# A nanobody against a DUF2147 domain-containing protein

The surface we are looking at belongs to a DUF2147 domain-containing protein from Pseudomonadota. It is mostly loop: a stretch rich in small residues, beside a turn that carries a proline and an arginine and is flanked by strands. None of these binders was made or tested; structures and binding effects alike were computed.

Here is the target: MKRYGMVGALVAGWLLAPAAAGAAPASAQGLWLTAAKDAVVEFAPCADAATALCGRIVWDKDAGTATDTCGVQIARLGREDGDTWRDGWAFDPRSGKRYKATLRASGKSLDLRAFVGVEVLGETERFTRVQALPSTPVCAK

And here is the starting nanobody: QLQLVESGGGLVQAGGSMRLSCAASRNVGYMSVGWHRQAPGKQRELVAKIIDDVTSYADSVKGRFTISRDNTKNTVYLQMNSLKVEDTAVYYCAAYDFSLPKFYWGQGTQVTVSS

Backbone model:
């Protein structure tokens, strides 16, 4: 007498779709006036990586002179982590120094925190959102 | 102190090429470094500059002149092609240290373009 018992293994699997990597969030994108009000930085998705955020000077009060900083990339942020951008660098054209950086933006303000070693010992520049560039002077292409 | 020494100037025929060099006595990689020129009877004008890896040029030289740098040699170059008589001037190297702020100037090198 042979009896076959079937032991069914129930595989209850919830297949979570992987979170799609998104473009840089709209809250950080746009035109941002420096705290000294002497330049405007545009934050936009990086040309070489749409999930990274790049900051580039698009207006300078000294545009057209030997002292302007038109077109200089001052920041890159590699990874969005909640409300904070991380794995980044900032470049200060006034000192020529490059720092590690994090970035947090809300509707009207953007905080770029620059540091060496640990973030808590860094300094933060607060940028203010603007809707348009000053009409003059113009950064030449 | 920073010293800037230009070299490579001289006499050249119109349509010719020349490369100027600006040797810096220390690292200038964080500064805005550029070439200015002054023709007889004219004001000194910016010709080209480089800051980080961003270059810019006066309209009169765009497409003919190229600024570049070698930070391992603390040297900035101006490659001048398709030279015109109007390019005749004393060419000065200049570095702008934003942190001071201050310009540093070389003594200049004469470029003469003959027809």
């Amino acid at each position: 007498m042979k009896r076959y018992g079937m032991v069914g293994a129930l595989v209850a699997g919830w297949l979570l779709a992987p979170a799609a990597a998104g473009a840089a969030p709209a809250s950080a994108q746009g035109l941002w006036l420096t705290a000294a009000k002497d330049a405007v930085v545009e934050f936009a998705p990086c040309a070489d990586a749409a999930t990274a955020l790049c900051g580039r000077i698009v207006w300078d009060k000294d545009a057209g002179t030997a002292t302007d900083t038109c077109g200089v990339q001052i920041a890159r942020l590699g990874r969005e982590d909640g409300d904070t951008w991380r794995d980044g660098w900032a470049f200060d054209p006034r000192s020529g120094k490059r720092y590690k950086a994090t970035l947090r933006a809300s509707g009207k303000s953007l905080d770029l925190r620059a540091f060496v070693g640990v973030e808590v010992l860094g300094e933060t520049e607060r940028f203010t959102r603007v809707q348009a560039l000053p009409s003059t002077p113009v950064c030449a292409k | 102190q920073l010293q800037l020494v230009e070299s490579g100037g001289g006499l050249v025929q119109a349509g010719g090429s020349m490369r100027l060099s600006c040797a810096a006595s220390r690292n200038v990689g964080y500064m805005s470094v550029g070439w200015h020129r002054q023709a007889p009877g004219k004001q000194r004008e910016l010709v080209a500059k480089i800051i980080d890896d961003v270059t810019s040029y006066a309209d009169s030289v765009k497409g003919r002149f190229t600024i570049s740098r070698d930070n391992t040699k603390n040297t900035v170059y101006l490659q001048m092609n398709s030279l015109k008589v109007e390019d005749t001037a004393v060419y000065y190297c200049a570095a702008y240290d934003f942190s001071l702020p201050k310009f540093y100037w070389g003594q200049g090198t004469q470029v003469t373009v003959s027809s």

Numbering runs sequentially along each chain, without an antibody scheme. At the start, all three binding loops, the CDRs, reached the target. CDR1 met target A66, S95 and G96, CDR2 spanned target A66, D68, G71, V72 and F91, and CDR3 gathered around target T67 and R94. Each variant was built on the best design so far, which we will call the reference, and compared with it.

## Across the three binding loops

We begin with D52P in CDR2 and F98Y in CDR3: relative to the reference, predicted binding deteriorated. Binder D52 had rested against target F91, and binder F98 against target T67, T69 and R94. The variant could not be placed reliably, so its contacts were unknown. Proline restricts the backbone and may have distorted CDR2, but this pair alone could not separate the two swaps.

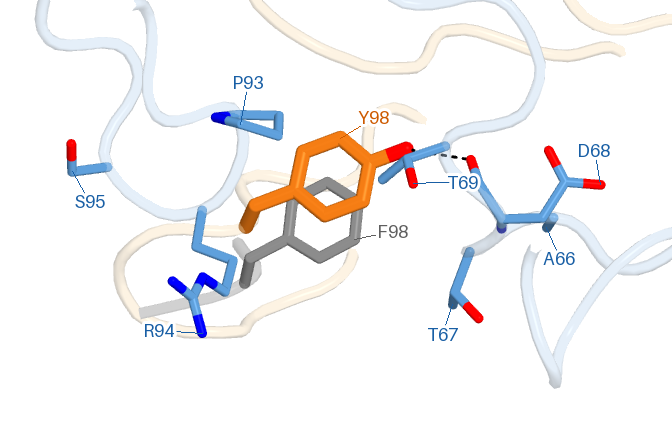
The binder's F98Y swap is shown with the old side chain in gray, the new one in orange, and target residues including T67, T69 and R94 in blue. The close-ups each come from a single predicted structure, whose polar contacts are dashed; a bond that most other predictions lack is treated as absent in the text.

Predicted binding with S32Y, in CDR1, worsened sharply. The serine had formed a hydrogen bond to the backbone of target A66, and with tyrosine no dependable complex emerged. Both side chains carry a hydroxyl, but tyrosine holds it beyond a bulky ring, probably too far out for such a close approach.

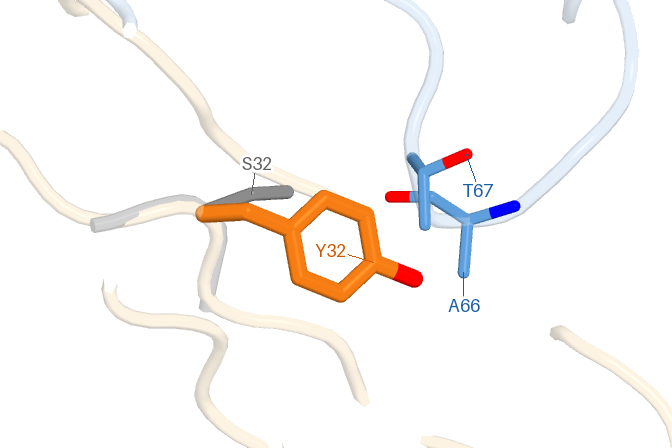
S32Y is laid onto the earlier design's pose, beside target A66 and T67.

Together, D97E and F98N in the binder's CDR3 were predicted to weaken binding greatly. Binder D97 had made no steady contact, whereas the F98 ring had lain across target T67, T69 and R94. The new arrangement was uncertain. Losing that broad ring was a plausible cause, although the longer acid next door could also have disturbed the loop.

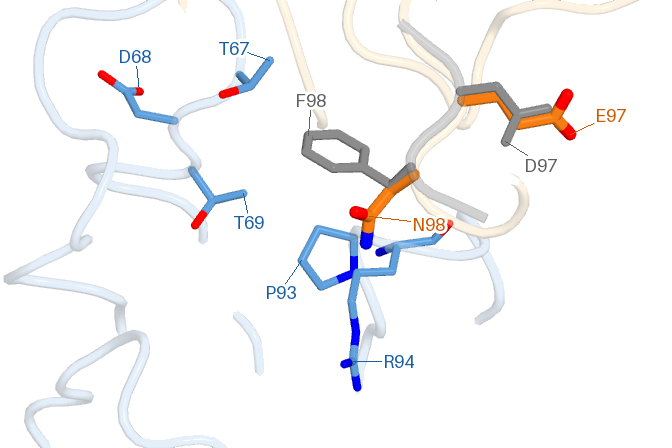
D97E and F98N are overlaid on the earlier pose, near target T67, T69 and R94.

For V54G in CDR2, computed binding fell far below the reference. Valine had nestled against target G71 and V72, and the variant found no convincing position. Glycine removes the side chain and frees the backbone, so it may have cost both nonpolar contact and loop stability.

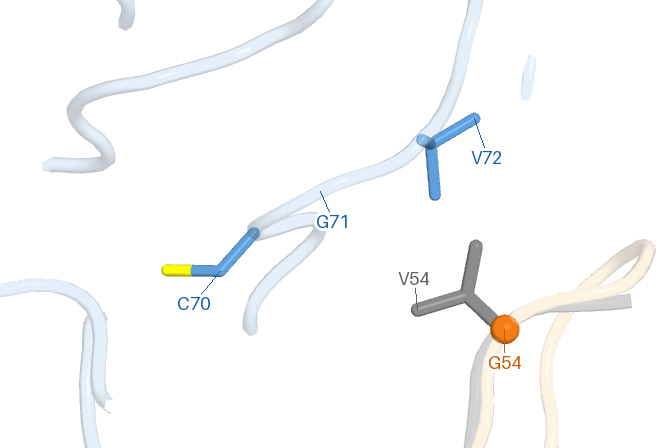
V54G appears on the earlier pose with target C70, G71 and V72.

Modelled binding with Y96F and D97Y, both in CDR3, became much worse. Binder Y96 had leaned on target T67, while D97 had no regular partner. One swap removed a hydroxyl and the other replaced a charge with a large ring. Without a trustworthy structure, neither could be singled out.

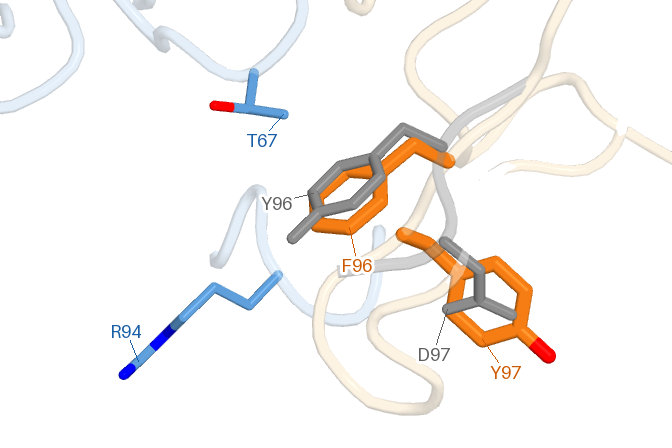
Y96F and D97Y are superimposed on the earlier pose, alongside target T67 and R94.

Combining V54G in the binder's CDR2 with Y96F in CDR3 severely weakened predicted binding. These positions had covered target G71 and V72, and target T67, respectively; their new contacts could not be established. V54G had been very damaging alone, so this said little about Y96F. The starting design remained the reference.

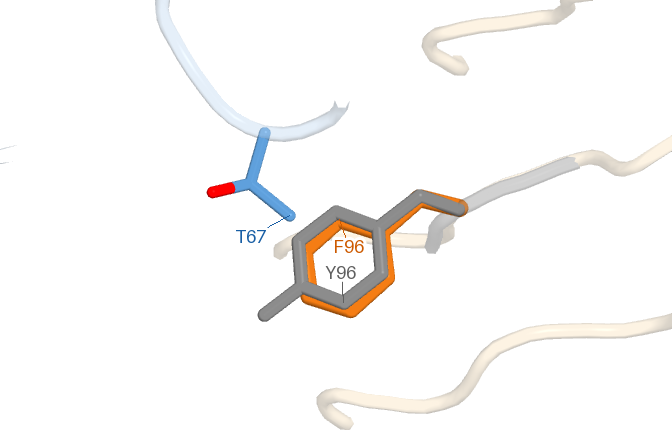
Y96F is drawn on the earlier pose next to target T67.

## CDR1 at target S95 and G96

For Y30F in CDR1, predicted binding improved relative to the reference. Tyrosine had lain against target S95 and G96, and phenylalanine kept the same partners. The swap removed only a hydroxyl, and the contacts did not explain why that helped. Y30F was carried forward.

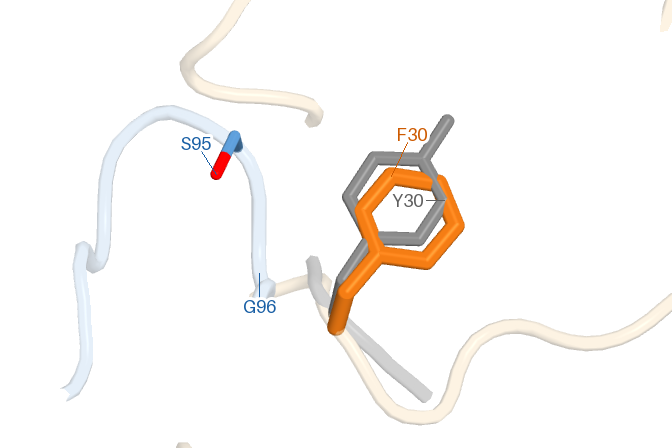
Y30F is shown beside target S95 and G96.

## CDR2 and CDR3 around target T69

Computed binding with I51L, in CDR2, improved. Isoleucine had touched target V72, while leucine reached target T69 as well. Leucine branches farther from the backbone, which may have let it fit better between those residues. The gain came despite the loss of a salt bridge between binder D52 and target R98. The reference now held Y30F and I51L.

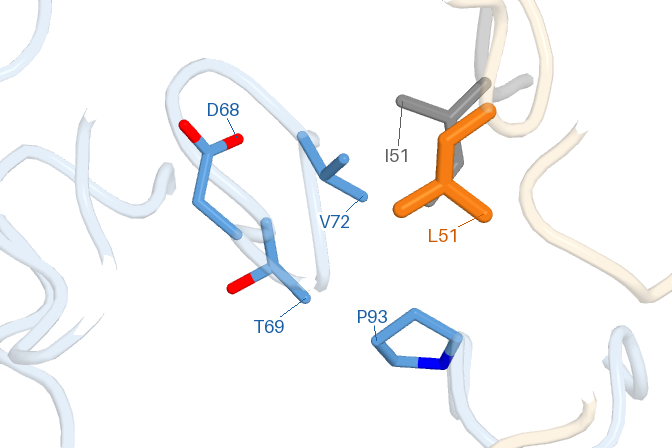
I51L is shown among target D68, T69, V72 and P93.

F98Y in the binder's CDR3 left predicted binding about as it was. Tyrosine preserved the ring's contacts with target T67, T69 and R94 and added hydrogen bonds to the backbone of target T67 and D68. Those bonds perhaps only repaid the cost of taking the hydroxyl out of water. The swap was not kept, but it pointed to proline as the likelier problem in the earlier D52P and F98Y pair, albeit on a different background.

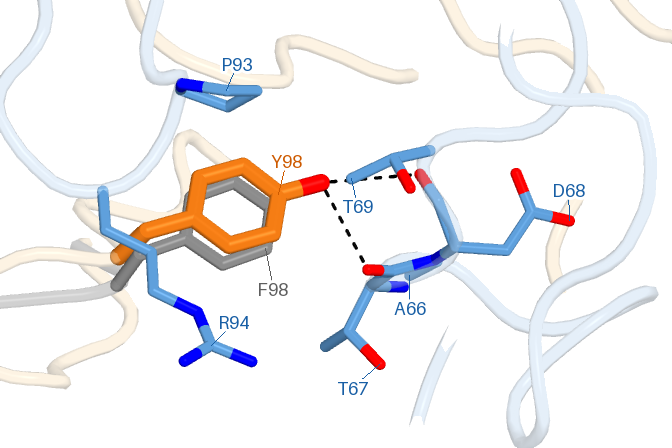
F98Y appears with target residues including T67, D68, T69 and R94.

For L51T in CDR2, modelled binding deteriorated steeply against the reference. Leucine had bridged target T69 and V72, and the threonine variant could not be positioned with confidence. Threonine is shorter and more polar than leucine or isoleucine, suggesting that this spot needed a nonpolar side chain with enough reach.

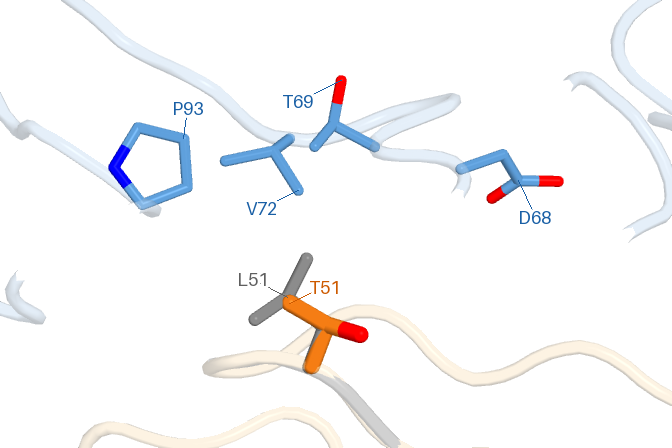
L51T is laid onto the earlier pose, among target D68, T69, V72 and P93.

## The rings of CDR1 and CDR3

Predicted binding with F30Y, which restored the original CDR1 residue, worsened greatly. In this reference, the phenylalanine had only grazed target P93 through G96, and with tyrosine there was no reliable complex. The direction agreed with the earlier Y30F result, but such light contact did not account for the size of the drop.

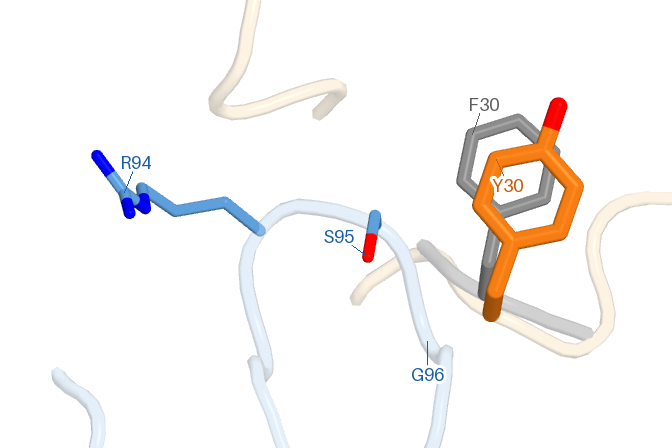
F30Y is overlaid on the earlier pose, near target R94, S95 and G96.

Y96L in the binder's CDR3 was predicted to weaken binding drastically. The tyrosine had pressed against target T67, and the leucine variant's placement was uncertain. Leucine is hydrophobic but lacks both the flat ring and the hydroxyl. Either might have mattered, since phenylalanine was tried here only alongside other swaps.

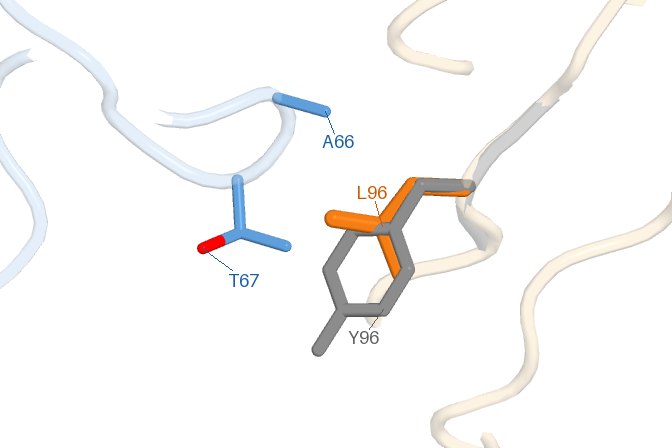
Y96L is drawn on the earlier pose with target A66 and T67.

## The target surface from F91 to G96

For F30K in CDR1 with D52Y in CDR2, predicted binding rose far above the reference. Binder K30 settled against target G96, where phenylalanine had merely brushed the surface. Binder D52 had contacted target F91; Y52 kept that contact, extended to target V72 and P93, and hydrogen-bonded to the P93 backbone.

An aromatic ring plausibly suited this cluster of phenylalanine, valine and proline better than a charged aspartate did. Still, neither swap was tried alone, so the gain belonged to the pair. Both joined I51L in the reference.

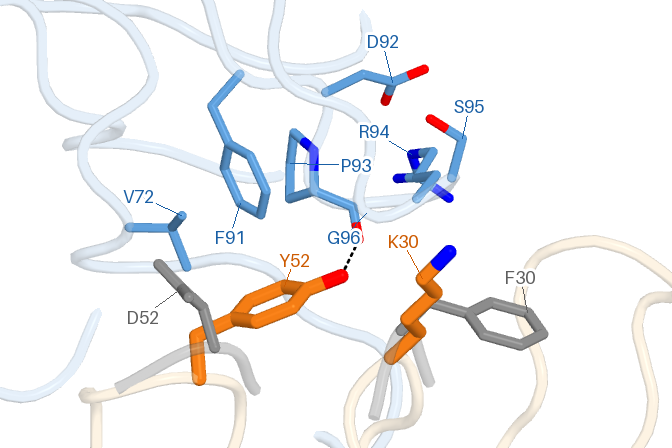
F30K and D52Y are shown with target V72 and the stretch from F91 to G96.

## CDR2 at target A66 and D68

Computed binding with K49N, in CDR2, worsened dramatically. Lysine had lain along target A66, hydrogen-bonded to the backbone of target A66 and D68, and formed a salt bridge with D68. Asparagine kept only a faint touch on A66. It apparently lacked the length to reach those backbone groups, and it had no positive charge to offer the aspartate.

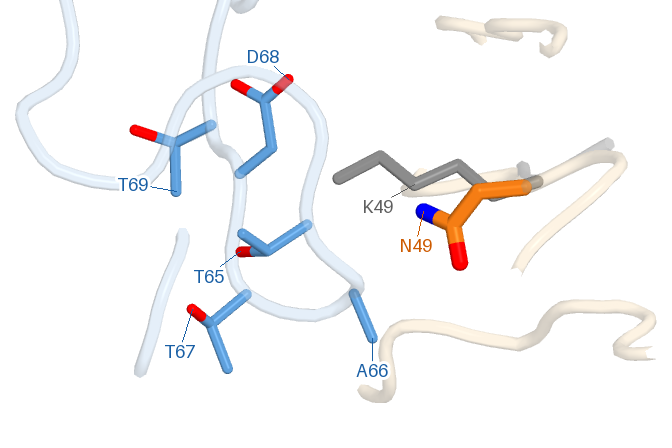
K49N is shown facing the target loop from T65 to T69.

## CDR1 and CDR3 around target R94 and S95

K30N in the binder's CDR1 left modelled binding essentially unchanged. Lysine's contact with target G96 gave way to a hydrogen bond from asparagine to the backbone of target S95, while binder F98 lost its contact with target T67. These changes may have balanced out. With binder Y52 present, position 30 did not seem to require a positive charge. The reference retained K30.

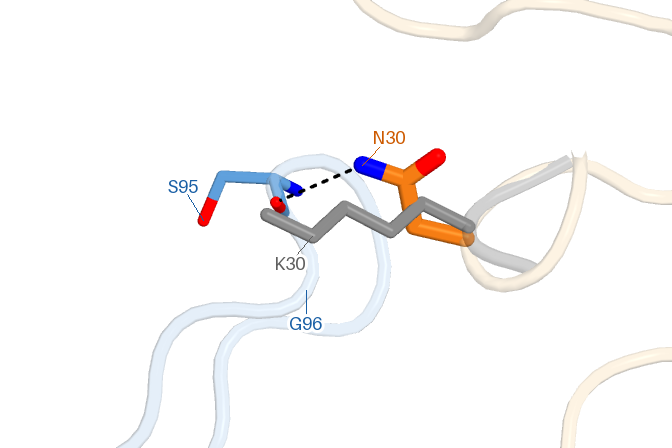
K30N appears beside target S95 and G96.

For F98N in CDR3, predicted binding deteriorated relative to the reference. Phenylalanine had spanned target T67, T69 and R94. Asparagine held only R94, though it added a hydrogen bond there, and binder Y52 picked up contact with target G96. Those gains apparently did not replace a ring touching both target loops, a reading that also fitted the tolerance for tyrosine here.

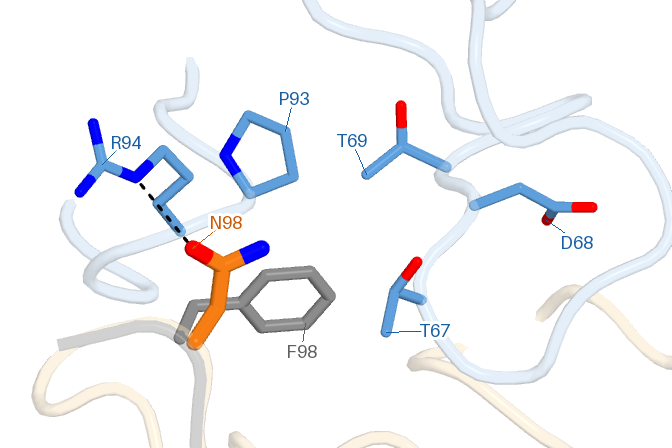
F98N is shown with target T67, D68, T69, P93 and R94.

## The whole interface

The best design overall carried Y30K, I51L and D52Y relative to the start. It was predicted to bind far better, and its interface was modelled with confidence.

Here is its sequence: QLQLVESGGGLVQAGGSMRLSCAASRNVGKMSVGWHRQAPGKQRELVAKILYDVTSYADSVKGRFTISRDNTKNTVYLQMNSLKVEDTAVYYCAAYDFSLPKFYWGQGTQVTVSS

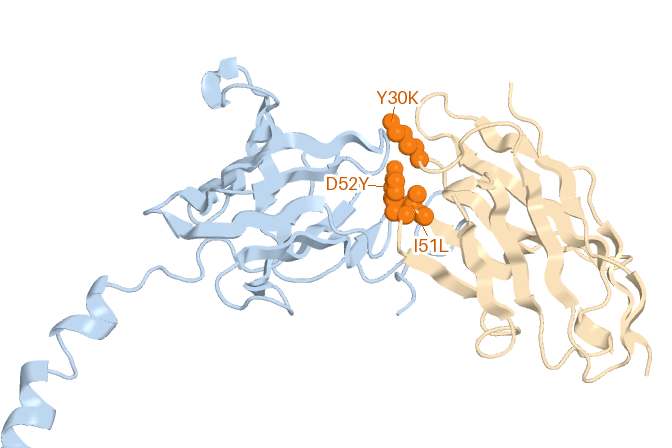
The final complex is shown with the target in pale blue, the binder in pale orange, and the side chains changed by Y30K, I51L and D52Y as orange spheres.

So what did this target want from a binder? In CDR2, the predictions favored nonpolar coverage around target V72: leucine at binder position 51, valine at 54, and tyrosine at 52 reaching toward target F91 and P93, though that tyrosine's benefit was seen only together with F30K. Beside them, they favored a long, positive lysine at 49 to meet target D68.

In CDR3, they favored aromatic side chains over target T67, with tyrosine at binder position 96 and phenylalanine or tyrosine at 98. Binder F103 and the framework residue L46 also touched this target loop but were never varied. In CDR1, small serine suited position 32, while position 30 took lysine or asparagine about equally once Y52 was present.

The predictions argued against tyrosine at binder positions 30 and 32, against smaller side chains at 49, 51, 54, 96 and 98, and, less certainly, against proline at 52. Extra hydrogen bonds alone did not ensure better predicted binding; the favored designs kept close packing across both target loops, with the salt bridge to target D68 intact.